Client: The target is an IrrE N-terminal-like domain-containing protein from Carnobacteriaceae, possibly just one domain of it, and the binder is an antibody Fv.

Target sequence: MSERITELIEGLYNQYGTLDPFALVEHAGIDLHYVPYLDNPMGQYLKLVGTPTILLSDTLEGSPERFFVLSHELHHALEHEDICSYYTLNSLSRSKMEQEANKFAAAMCLNLYIEEQEKLPETTVDLLNEYGVPLQLSEILL

Starting design: VH: QVQLQESGPGLVKPSQTLSLTCSFSGFSLTDLLIGAGWIRQPSGKGLEWLAYILLFVLKQYNPSLKSRLTISKDTSKNQVSLKITSVTAADTAVYFCARGENGVIDYWGQGTLVTVSS VL: DIQMTQSTSSLSASVGDRVTITCRASQRISNFLAWYQQKPGKAVKLLIYYSSNLQSGVPSRFSGSGSGTDYTLTISSLQQEDFATYFCQQLLYFPFTFGQGTKLEIK

Modelled complex:
Amino acid sequence: MSERITELIEGLYNQYGTLDPFALVEHAGIDLHYVPYLDNPMGQYLKLVGTPTILLSDTLEGSPERFFVLSHELHHALEHEDICSYYTLNSLSRSKMEQEANKFAAAMCLNLYIEEQEKLPETTVDLLNEYGVPLQLSEILL
Amino acid sequence: QVQLQESGPGLVKPSQTLSLTCSFSGFSLTDLLIGAGWIRQPSGKGLEWLAYILLFVLKQYNPSLKSRLTISKDTSKNQVSLKITSVTAADTAVYFCARGENGVIDYWGQGTLVTVSS
Amino acid sequence: DIQMTQSTSSLSASVGDRVTITCRASQRISNFLAWYQQKPGKAVKLLIYYSSNLQSGVPSRFSGSGSGTDYTLTISSLQQEDFATYFCQQLLYFPFTFGQGTKLEIK
Repeated sequence: MSERITELIEGLYNQYGTLDPFALVEHAGIDLHYVPYLDNPMGQYLKLVGTPTILLSDTLEGSPERFFVLSHELHHALEHEDICSYYTLNSLSRSKMEQEANKFAAAMCLNLYIEEQEKLPETTVDLLNEYGVPLQLSEILL
Repeated sequence: QVQLQESGPGLVKPSQTLSLTCSFSGFSLTDLLIGAGWIRQPSGKGLEWLAYILLFVLKQYNPSLKSRLTISKDTSKNQVSLKITSVTAADTAVYFCARGENGVIDYWGQGTLVTVSS
Repeated sequence: DIQMTQSTSSLSASVGDRVTITCRASQRISNFLAWYQQKPGKAVKLLIYYSSNLQSGVPSRFSGSGSGTDYTLTISSLQQEDFATYFCQQLLYFPFTFGQGTKLEIK
């Protein structure tokens, strides 16, 4: 799976010249909306009348966590064009897909940090503070 | 076993483009934590970091040379390449390919000498 | 760019000596520093990463220390095979610059 995550990230960077998930969803034609009724999960990917859509909890507006959560949902958009098929998977397959989306989101945020800051993160706290990456995921990467 | 092998032209004329290729074995260029790139050393002088692909994706260049440098990779061949345009005698050096995590270089190639001469 | 200064370009010593090589960064690098050994005809070898961690396969007579801007590589009892050029490199800010090198020569 790390090979697939790497291929996705490379493809996005080569095609769009950025790993900012907000710019990427705009370029990919994915609608993005903040909504007040989303709390757990804080993000959701779905297709509305055939239009790929990502919903984020409005509590994420202006927060570093919006980067991690959006990147997580972007992975679902890239790997699961039919969200209904995702919900029919067994629980083991869904858990595996959520783990891959988390790995993808953490990797995206790490690459974005390095590109924007022109330095390596010194600790896992740097990724948490800038992009809301959970410390456990950053520790796996770092 | 990780192995790195540079391949280059040996001799290049001024104003031409220098092209180098590094072939890797024993690891994949698709690993998220591994980077690879190029360092050079003029005869009897220090090491100069040139260009690096970090985290498989991010291309970083020495700012003083950035306008002349291009780093690229071919994951199917497990190769990383460097081009330097408009070379001069100042580009004469031993060129090393390198790999490692987070910029730490745990494996270096043996180096390939490139001479820029008329 | 961060400048890495190895104030001694050449150092003479005898087998058995304790040798210290210094490296200074132009700004704080938070222990993001590596030491390398270069011998003619051989691949460059990583000795120390993150200021003080000994790379696998490197003899325990090598050690690294330092913090902030000032870092040292120490060889506790110099051996015949340790005559080489030693480089530091900072690993925090791009570009990842090297020190000028310290050539360790037999006395």

How does this design sit on the target?

Consultant: All structures and binding changes here are computed, not measured in a lab. HC and LC mark the binder's heavy and light chains, each numbered sequentially rather than by an antibody scheme.

The heavy chain lies against target helices. In CDR-H2, HC L55 and L58 cover the patch around target N111 and I114, while HC F56 and V57 cover target T6, I9 and E10. In CDR-H1, HC T30 hydrogen-bonds through its backbone to target T6, and HC L32 and L33 meet target A107 and L141. Framework residue HC K73 forms a salt bridge with target E10.

The light chain holds the target loop from E118 to E122 using LC S30, F32, L92, Y93, F94 and F96. LC L92 and F94 make backbone-to-backbone hydrogen bonds with target L120 and E118, respectively.

Client: What does LC F94Y do?

Consultant: It comes out behind the starting design in the prediction. The phenylalanine, in CDR-L3, rests against target I114, E118 and K119, whereas the tyrosine variant cannot be placed reliably. Only a hydroxyl is added, so the site may lack the room or a polar partner for it.

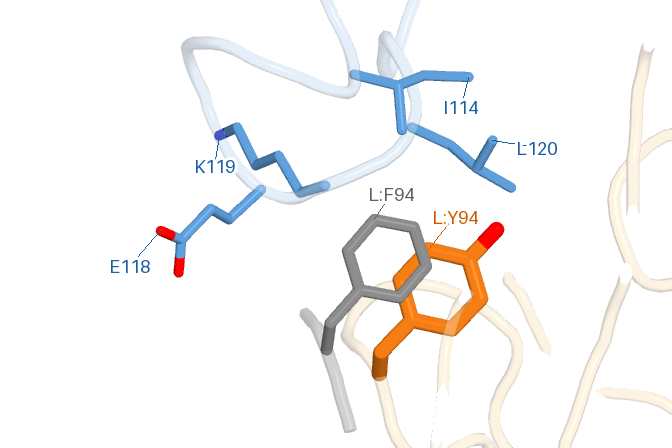
LC F94Y, with the old side chain in gray, the new one in orange, and target I114, E118, K119 and L120 in blue. Dashes in these pictures mark polar contacts in a single prediction; the description keeps to bonds found in a majority of the models.

Client: And LC S30D + LC F94E?

Consultant: Predicted binding is reduced, so the start remains the running best. LC S30 originally hydrogen-bonds to target E122, and LC F94 lies against target E118, but the variant has no dependable pose. Two new carboxylates near two target glutamates could cause repulsion, and an aromatic ring is lost too. The two substitutions' effects cannot be separated.

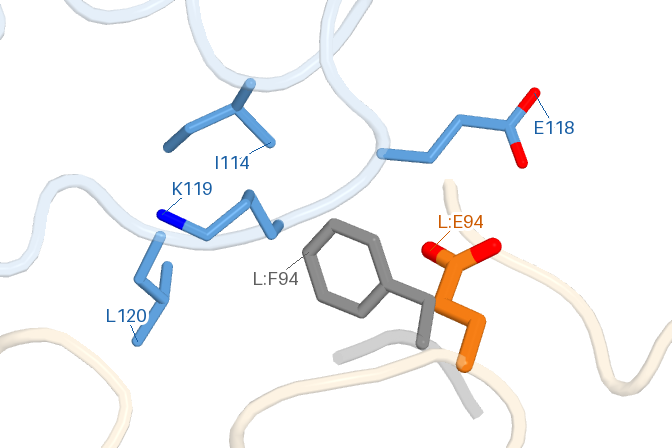
LC F94E laid onto the earlier design's pose, beside target I114, E118, K119 and L120.

Client: How does HC L54M fare?

Consultant: It is predicted to bind more tightly and becomes the running best. This CDR-H2 leucine only grazes target I114, and methionine makes no consistent contact. Elsewhere, LC F94 trades packing on target E118 for L120, HC L55 leaves target I114, and HC T30 loses its bond to target T6. These changes do not readily explain the gain.

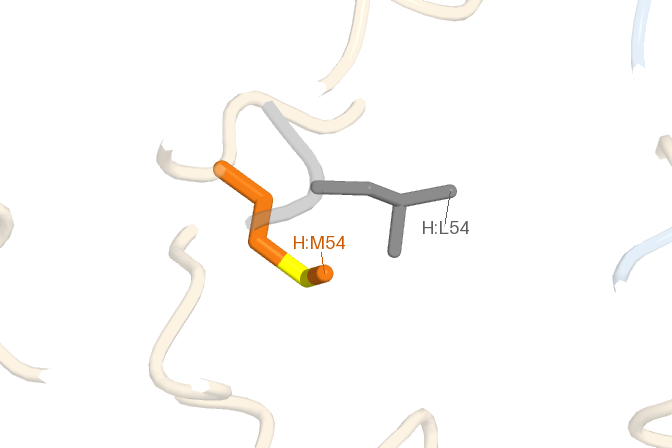
HC L54M, with the old binder laid onto the new pose and no target residue close enough to draw.

Client: What about LC F32S?

Consultant: Predicted binding is essentially unchanged, and the substitution is not kept. The CDR-L1 ring leans on target E122, while serine has no lasting contact. HC T30 regains its bond to target T6, so the ring's contribution may be either small or offset.

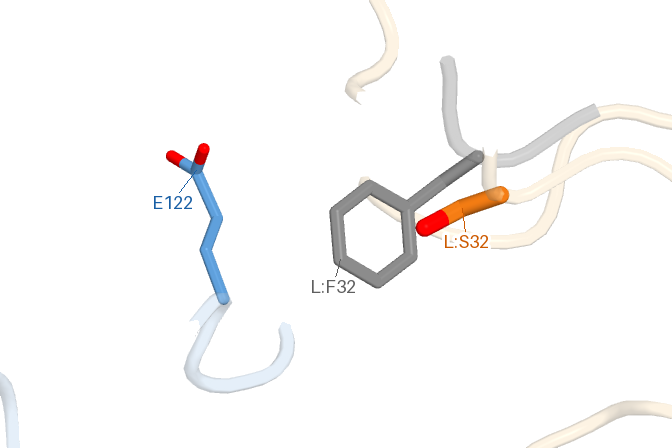
LC F32S beside target E122.

Client: What happens with LC F94L?

Consultant: It is predicted to bind far more weakly. In the running best, the phenylalanine contacts target I114, K119 and L120 and bonds through its backbone to target E118. With leucine, no convincing pose emerges. Hydrophobicity alone seems insufficient here, and the ring's flat shape and reach probably matter.

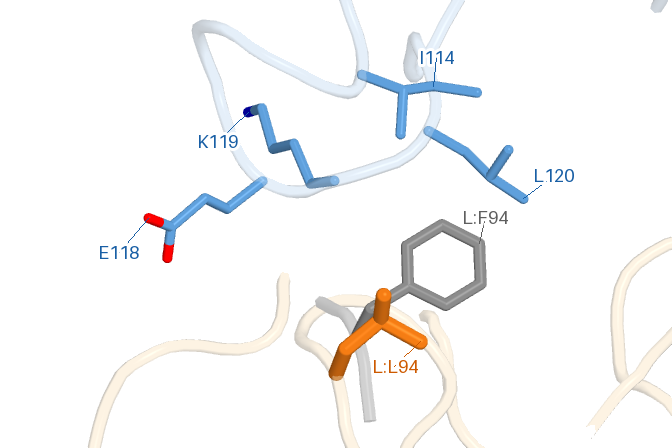
LC F94L laid onto the earlier design's pose, with target I114, E118, K119 and L120.

Client: And HC L58N?

Consultant: It comes out about level in the prediction, so the running best stands. In that design the leucine is modelled against target I9, E10, Y13 and L19, a different spot from the start, with a backbone hydrogen bond to target N111. Asparagine gives up the packing but still bonds to N111, and LC F94 regains packing on target E118. A large hydrophobic side chain appears dispensable here.

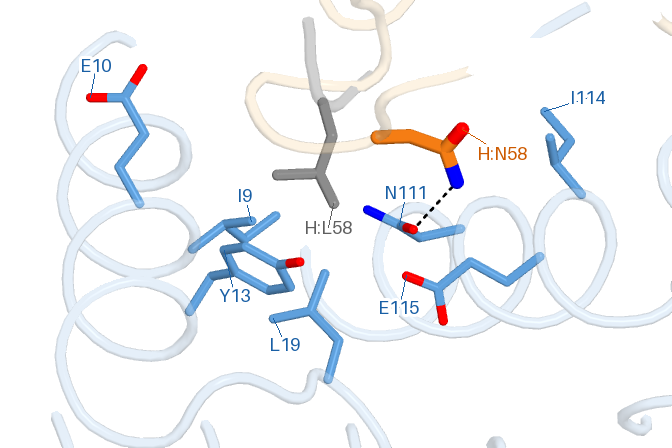
HC L58N among target I9, E10, Y13, L19, N111, I114 and E115.

Client: What about HC L58G?

Consultant: That is expected to hurt badly. Leucine's packing and its bond to target N111 give way to a complex with no reliable arrangement. Since asparagine is tolerated, lost packing is an unlikely explanation on its own. Glycine may make the backbone too flexible to hold CDR-H2 in shape.

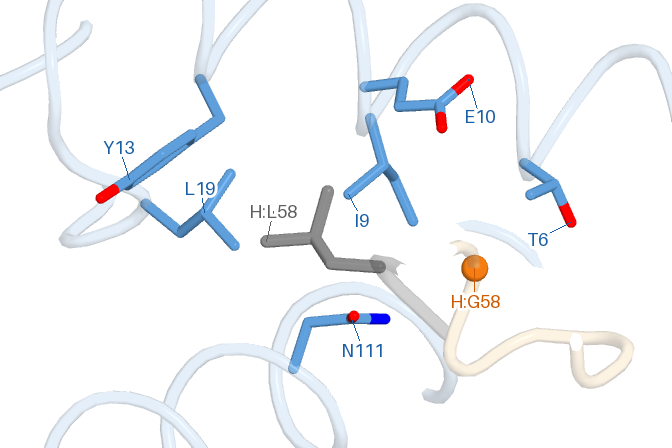
HC L58G near target T6, I9, E10, Y13, L19 and N111.

Client: How does LC F96W compare?

Consultant: It comes out far ahead in the prediction and joins HC L54M in the running best. The CDR-L3 phenylalanine touches target L120, yet tryptophan has no persistent target contact. The gains lie elsewhere: LC F32 meets target L120, LC F94 packs against target E118, and HC L55 adds a backbone hydrogen bond to target N111. The larger ring may act indirectly, bracing the binding loops.

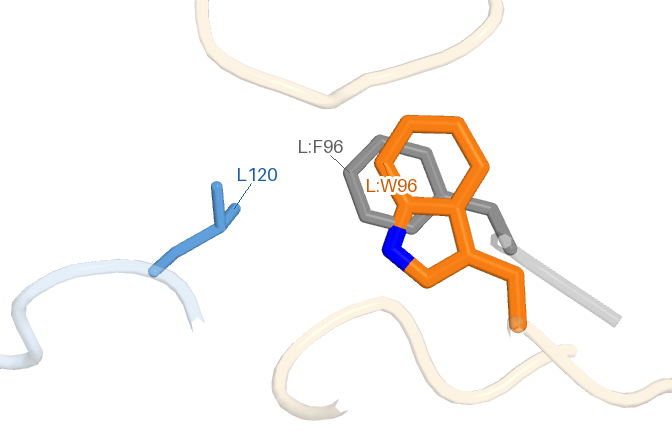
LC F96W beside target L120.

Client: What does HC F56R + HC N102M do?

Consultant: The pair is computed to be roughly neutral and is not carried forward. HC F56 rests on target T6 and I9. Arginine keeps T6 and swaps I9 for a salt bridge with target E10, perhaps an even trade. In CDR-H3, asparagine brushes target L120 and L142, and methionine likewise only brushes I114 and L120. HC L32 also picks up target T6.

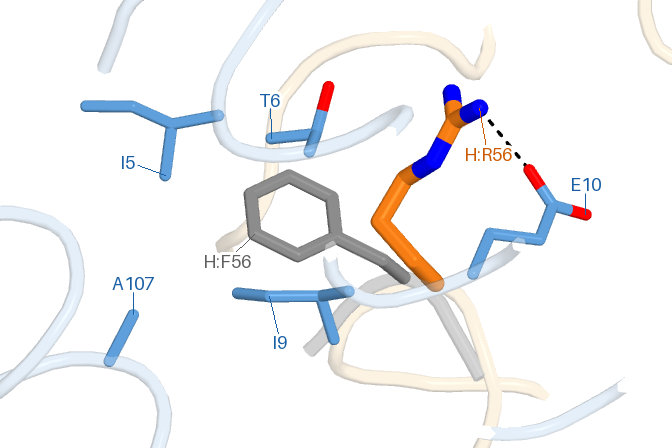
HC F56R with target I5, T6, I9, E10 and A107.

Client: And LC L92E + LC Y93D?

Consultant: Predicted binding is sharply reduced. LC L92 lies along target K119, L120 and E122, pairing with the L120 backbone, and LC Y93 lies against K119. The variant finds no trustworthy pose. Acids might seem suited to that lysine, but target E118 and E122 flank it. Repulsion and lost packing are both plausible, and neither substitution can be singled out.

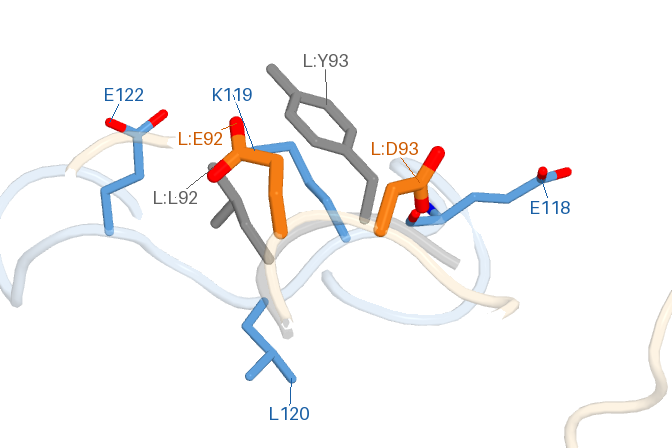
LC L92E + LC Y93D laid onto the earlier design's pose, with target E118, K119, L120 and E122.

Client: What about HC D31E + LC F94W?

Consultant: This variant falls far behind in the prediction. HC D31 has no regular contact, and glutamate merely skims target M1. At LC 94, tryptophan keeps target I114 and adds K119, but loses E118, L120 and the backbone bond, while HC T30 gains packing on target T6. An oversized ring is the likelier cause, though the pair does not isolate it.

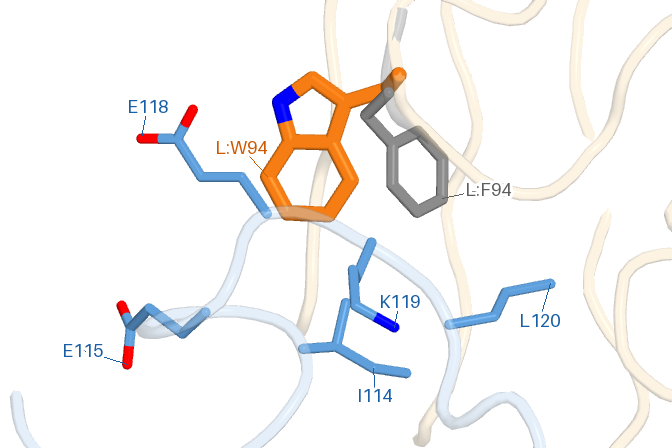
LC F94W with target I114, E115, E118, K119 and L120.

Client: How does HC F56I + LC L91F fare?

Consultant: Predicted binding is improved, and both substitutions enter the running best. Isoleucine keeps the phenylalanine's contacts with target T6 and I9 and adds E10. HC T30 also packs against target T6, and HC L55 against target I114. LC 91 only grazes target L120 with either side chain. A compact, branched residue may fit the helix better, but the credit belongs to the pair.

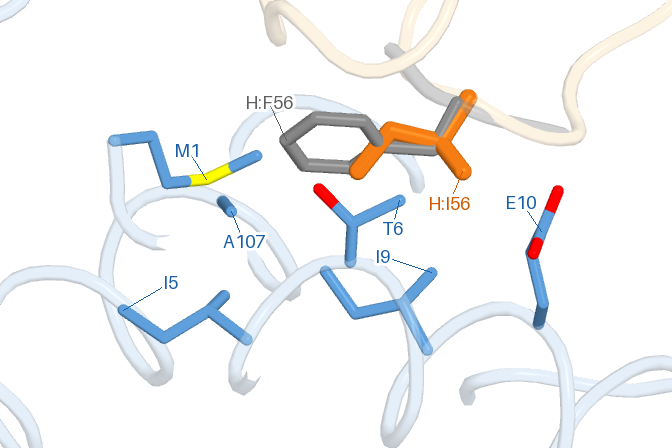
HC F56I with target M1, I5, T6, I9, E10 and A107.

Client: And HC V57F?

Consultant: It is computed to be unfavorable. Valine sits against target I9, E10 and Y13. Phenylalanine leaves E10 and reaches target L19 and N111, while HC L55 loses its backbone bond to N111. The ring may crowd out that bond, so its longer reach comes at a cost.

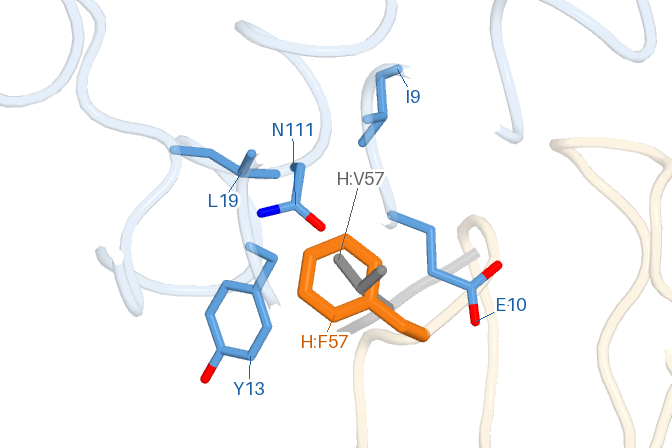
HC V57F among target I9, E10, Y13, L19 and N111.

Client: What happens with HC L58S?

Consultant: Predicted binding is about the same, and leucine stays. It now lies against target I114 and E115, whereas serine hardly reaches N111 and I114. LC F94 also exchanges target I114 for K119. Together with asparagine and glycine, this suggests that the position supports loop shape more than it supplies packing.

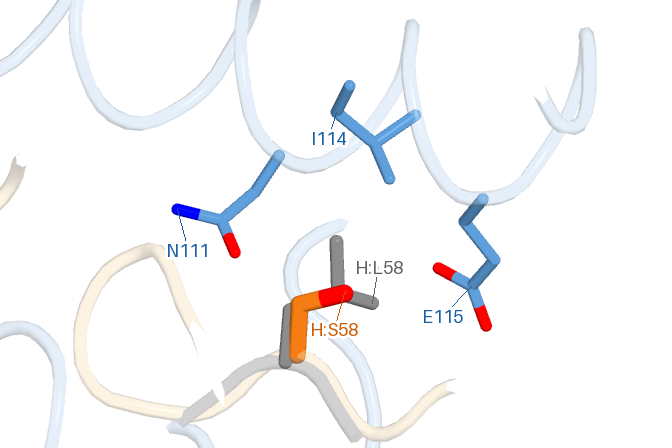
HC L58S beside target N111, I114 and E115.

Client: What about HC L33Y + HC Q60W?

Consultant: The pair is predicted to bind more weakly. HC L33 now only skims target L110 and L141, and tyrosine makes firmer contact with L141. HC Q60 grazes target I114 and E115, while tryptophan holds no contact. Meanwhile HC T30 loses packing on target T6, HC L32 leaves target L141, and HC K73 loses its salt bridge to target E10. The added bulk may displace useful neighbors.

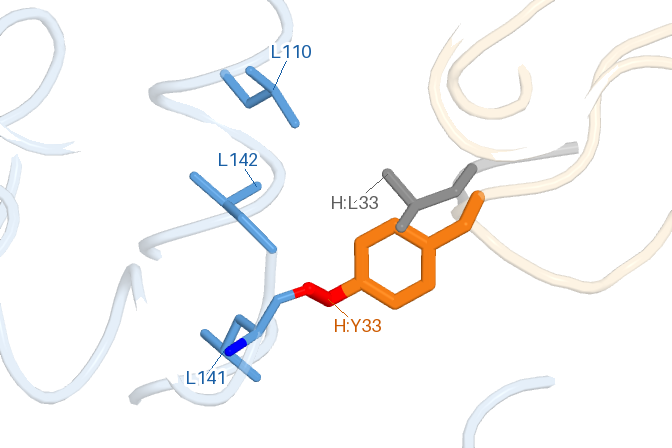
HC L33Y with target L110, L141 and L142.

Client: And HC L32T + LC F32Y?

Consultant: That is computed to be strongly unfavorable. HC L32 spans target M1, A107 and L141, but threonine retains only M1, and HC T30 stops packing against target T6. The LC tyrosine keeps target L120 and E122 and adds hydrogen bonds to the backbone of target P121 and E122. Lost heavy-chain packing may outweigh those bonds, although neither substitution is seen alone.

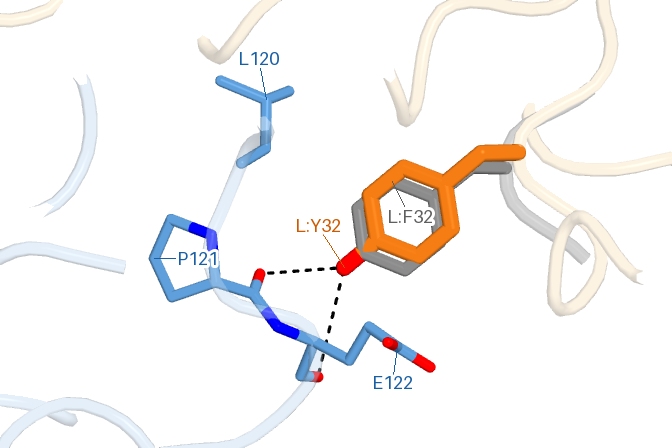
LC F32Y beside target L120, P121 and E122.

Client: What does HC L32W + LC F94H do?

Consultant: It is expected to hurt greatly. Tryptophan keeps target M1 and L141 but exchanges A107 for K103 and I140. Histidine preserves the backbone bond to target E118 with none of phenylalanine's packing. The pose shifts: HC L55 picks up target S2, E3 and T6, HC T30 leaves T6, and HC M54 loses the contact with target I114 that it has in the running best. Either substitution could drive the movement.

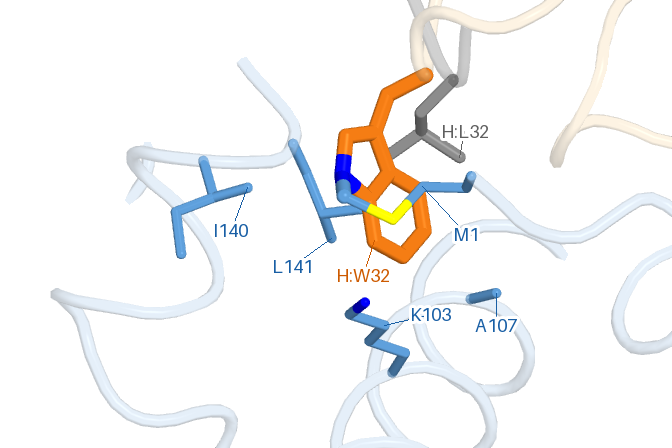
HC L32W, with the old binder laid onto the new pose, near target M1, K103, A107, I140 and L141.

Client: Which design is best overall?

Consultant: The one carrying HC L54M + HC F56I + LC L91F + LC F96W. It comes out far ahead of the start in the prediction, with a confidently modelled interface.

Its sequence: VH: QVQLQESGPGLVKPSQTLSLTCSFSGFSLTDLLIGAGWIRQPSGKGLEWLAYIMLIVLKQYNPSLKSRLTISKDTSKNQVSLKITSVTAADTAVYFCARGENGVIDYWGQGTLVTVSS VL: DIQMTQSTSSLSASVGDRVTITCRASQRISNFLAWYQQKPGKAVKLLIYYSSNLQSGVPSRFSGSGSGTDYTLTISSLQQEDFATYFCQQFLYFPWTFGQGTKLEIK

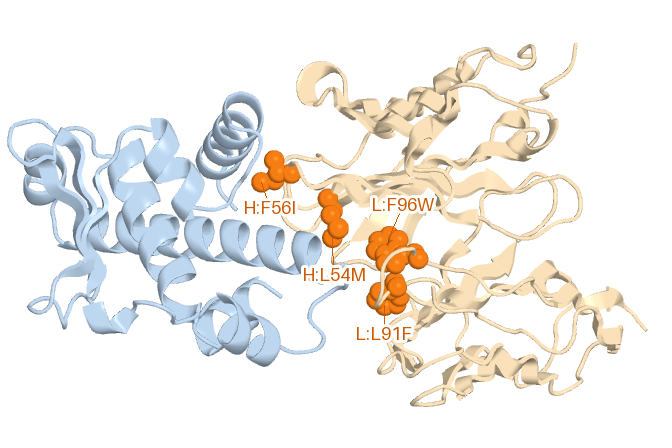
The whole final complex, with the target in pale blue, the binder in pale orange and side chains that differ from the start as orange spheres.

Client: What does this target want from a binder?

Consultant: The predictions favor well-fitted hydrophobic packing and backbone hydrogen bonds on two surfaces. At the target loop from E118 to E122, they favor phenylalanine at LC 94, since every variant replacing it falls behind, with LC L92 and Y93 alongside. Tryptophan is preferred at LC 96 despite making no steady contact.

On the target helices, they favor medium-sized nonpolar side chains at HC L32, M54, L55, I56 and V57, though the evidence for HC 32 and 56 comes from paired substitutions. The best design also has the backbone bond from HC L55 to target N111 and the salt bridge from HC K73 to target E10. HC 58 tolerates small polar residues, and LC 32 tolerates serine in an earlier background.

The predictions argue against glycine at HC 58, a bulky ring at HC 57, and acidic CDR-L3 residues facing the target's glutamate-bearing loop. They also suggest caution with larger side chains whose new contacts cost their neighbors existing ones.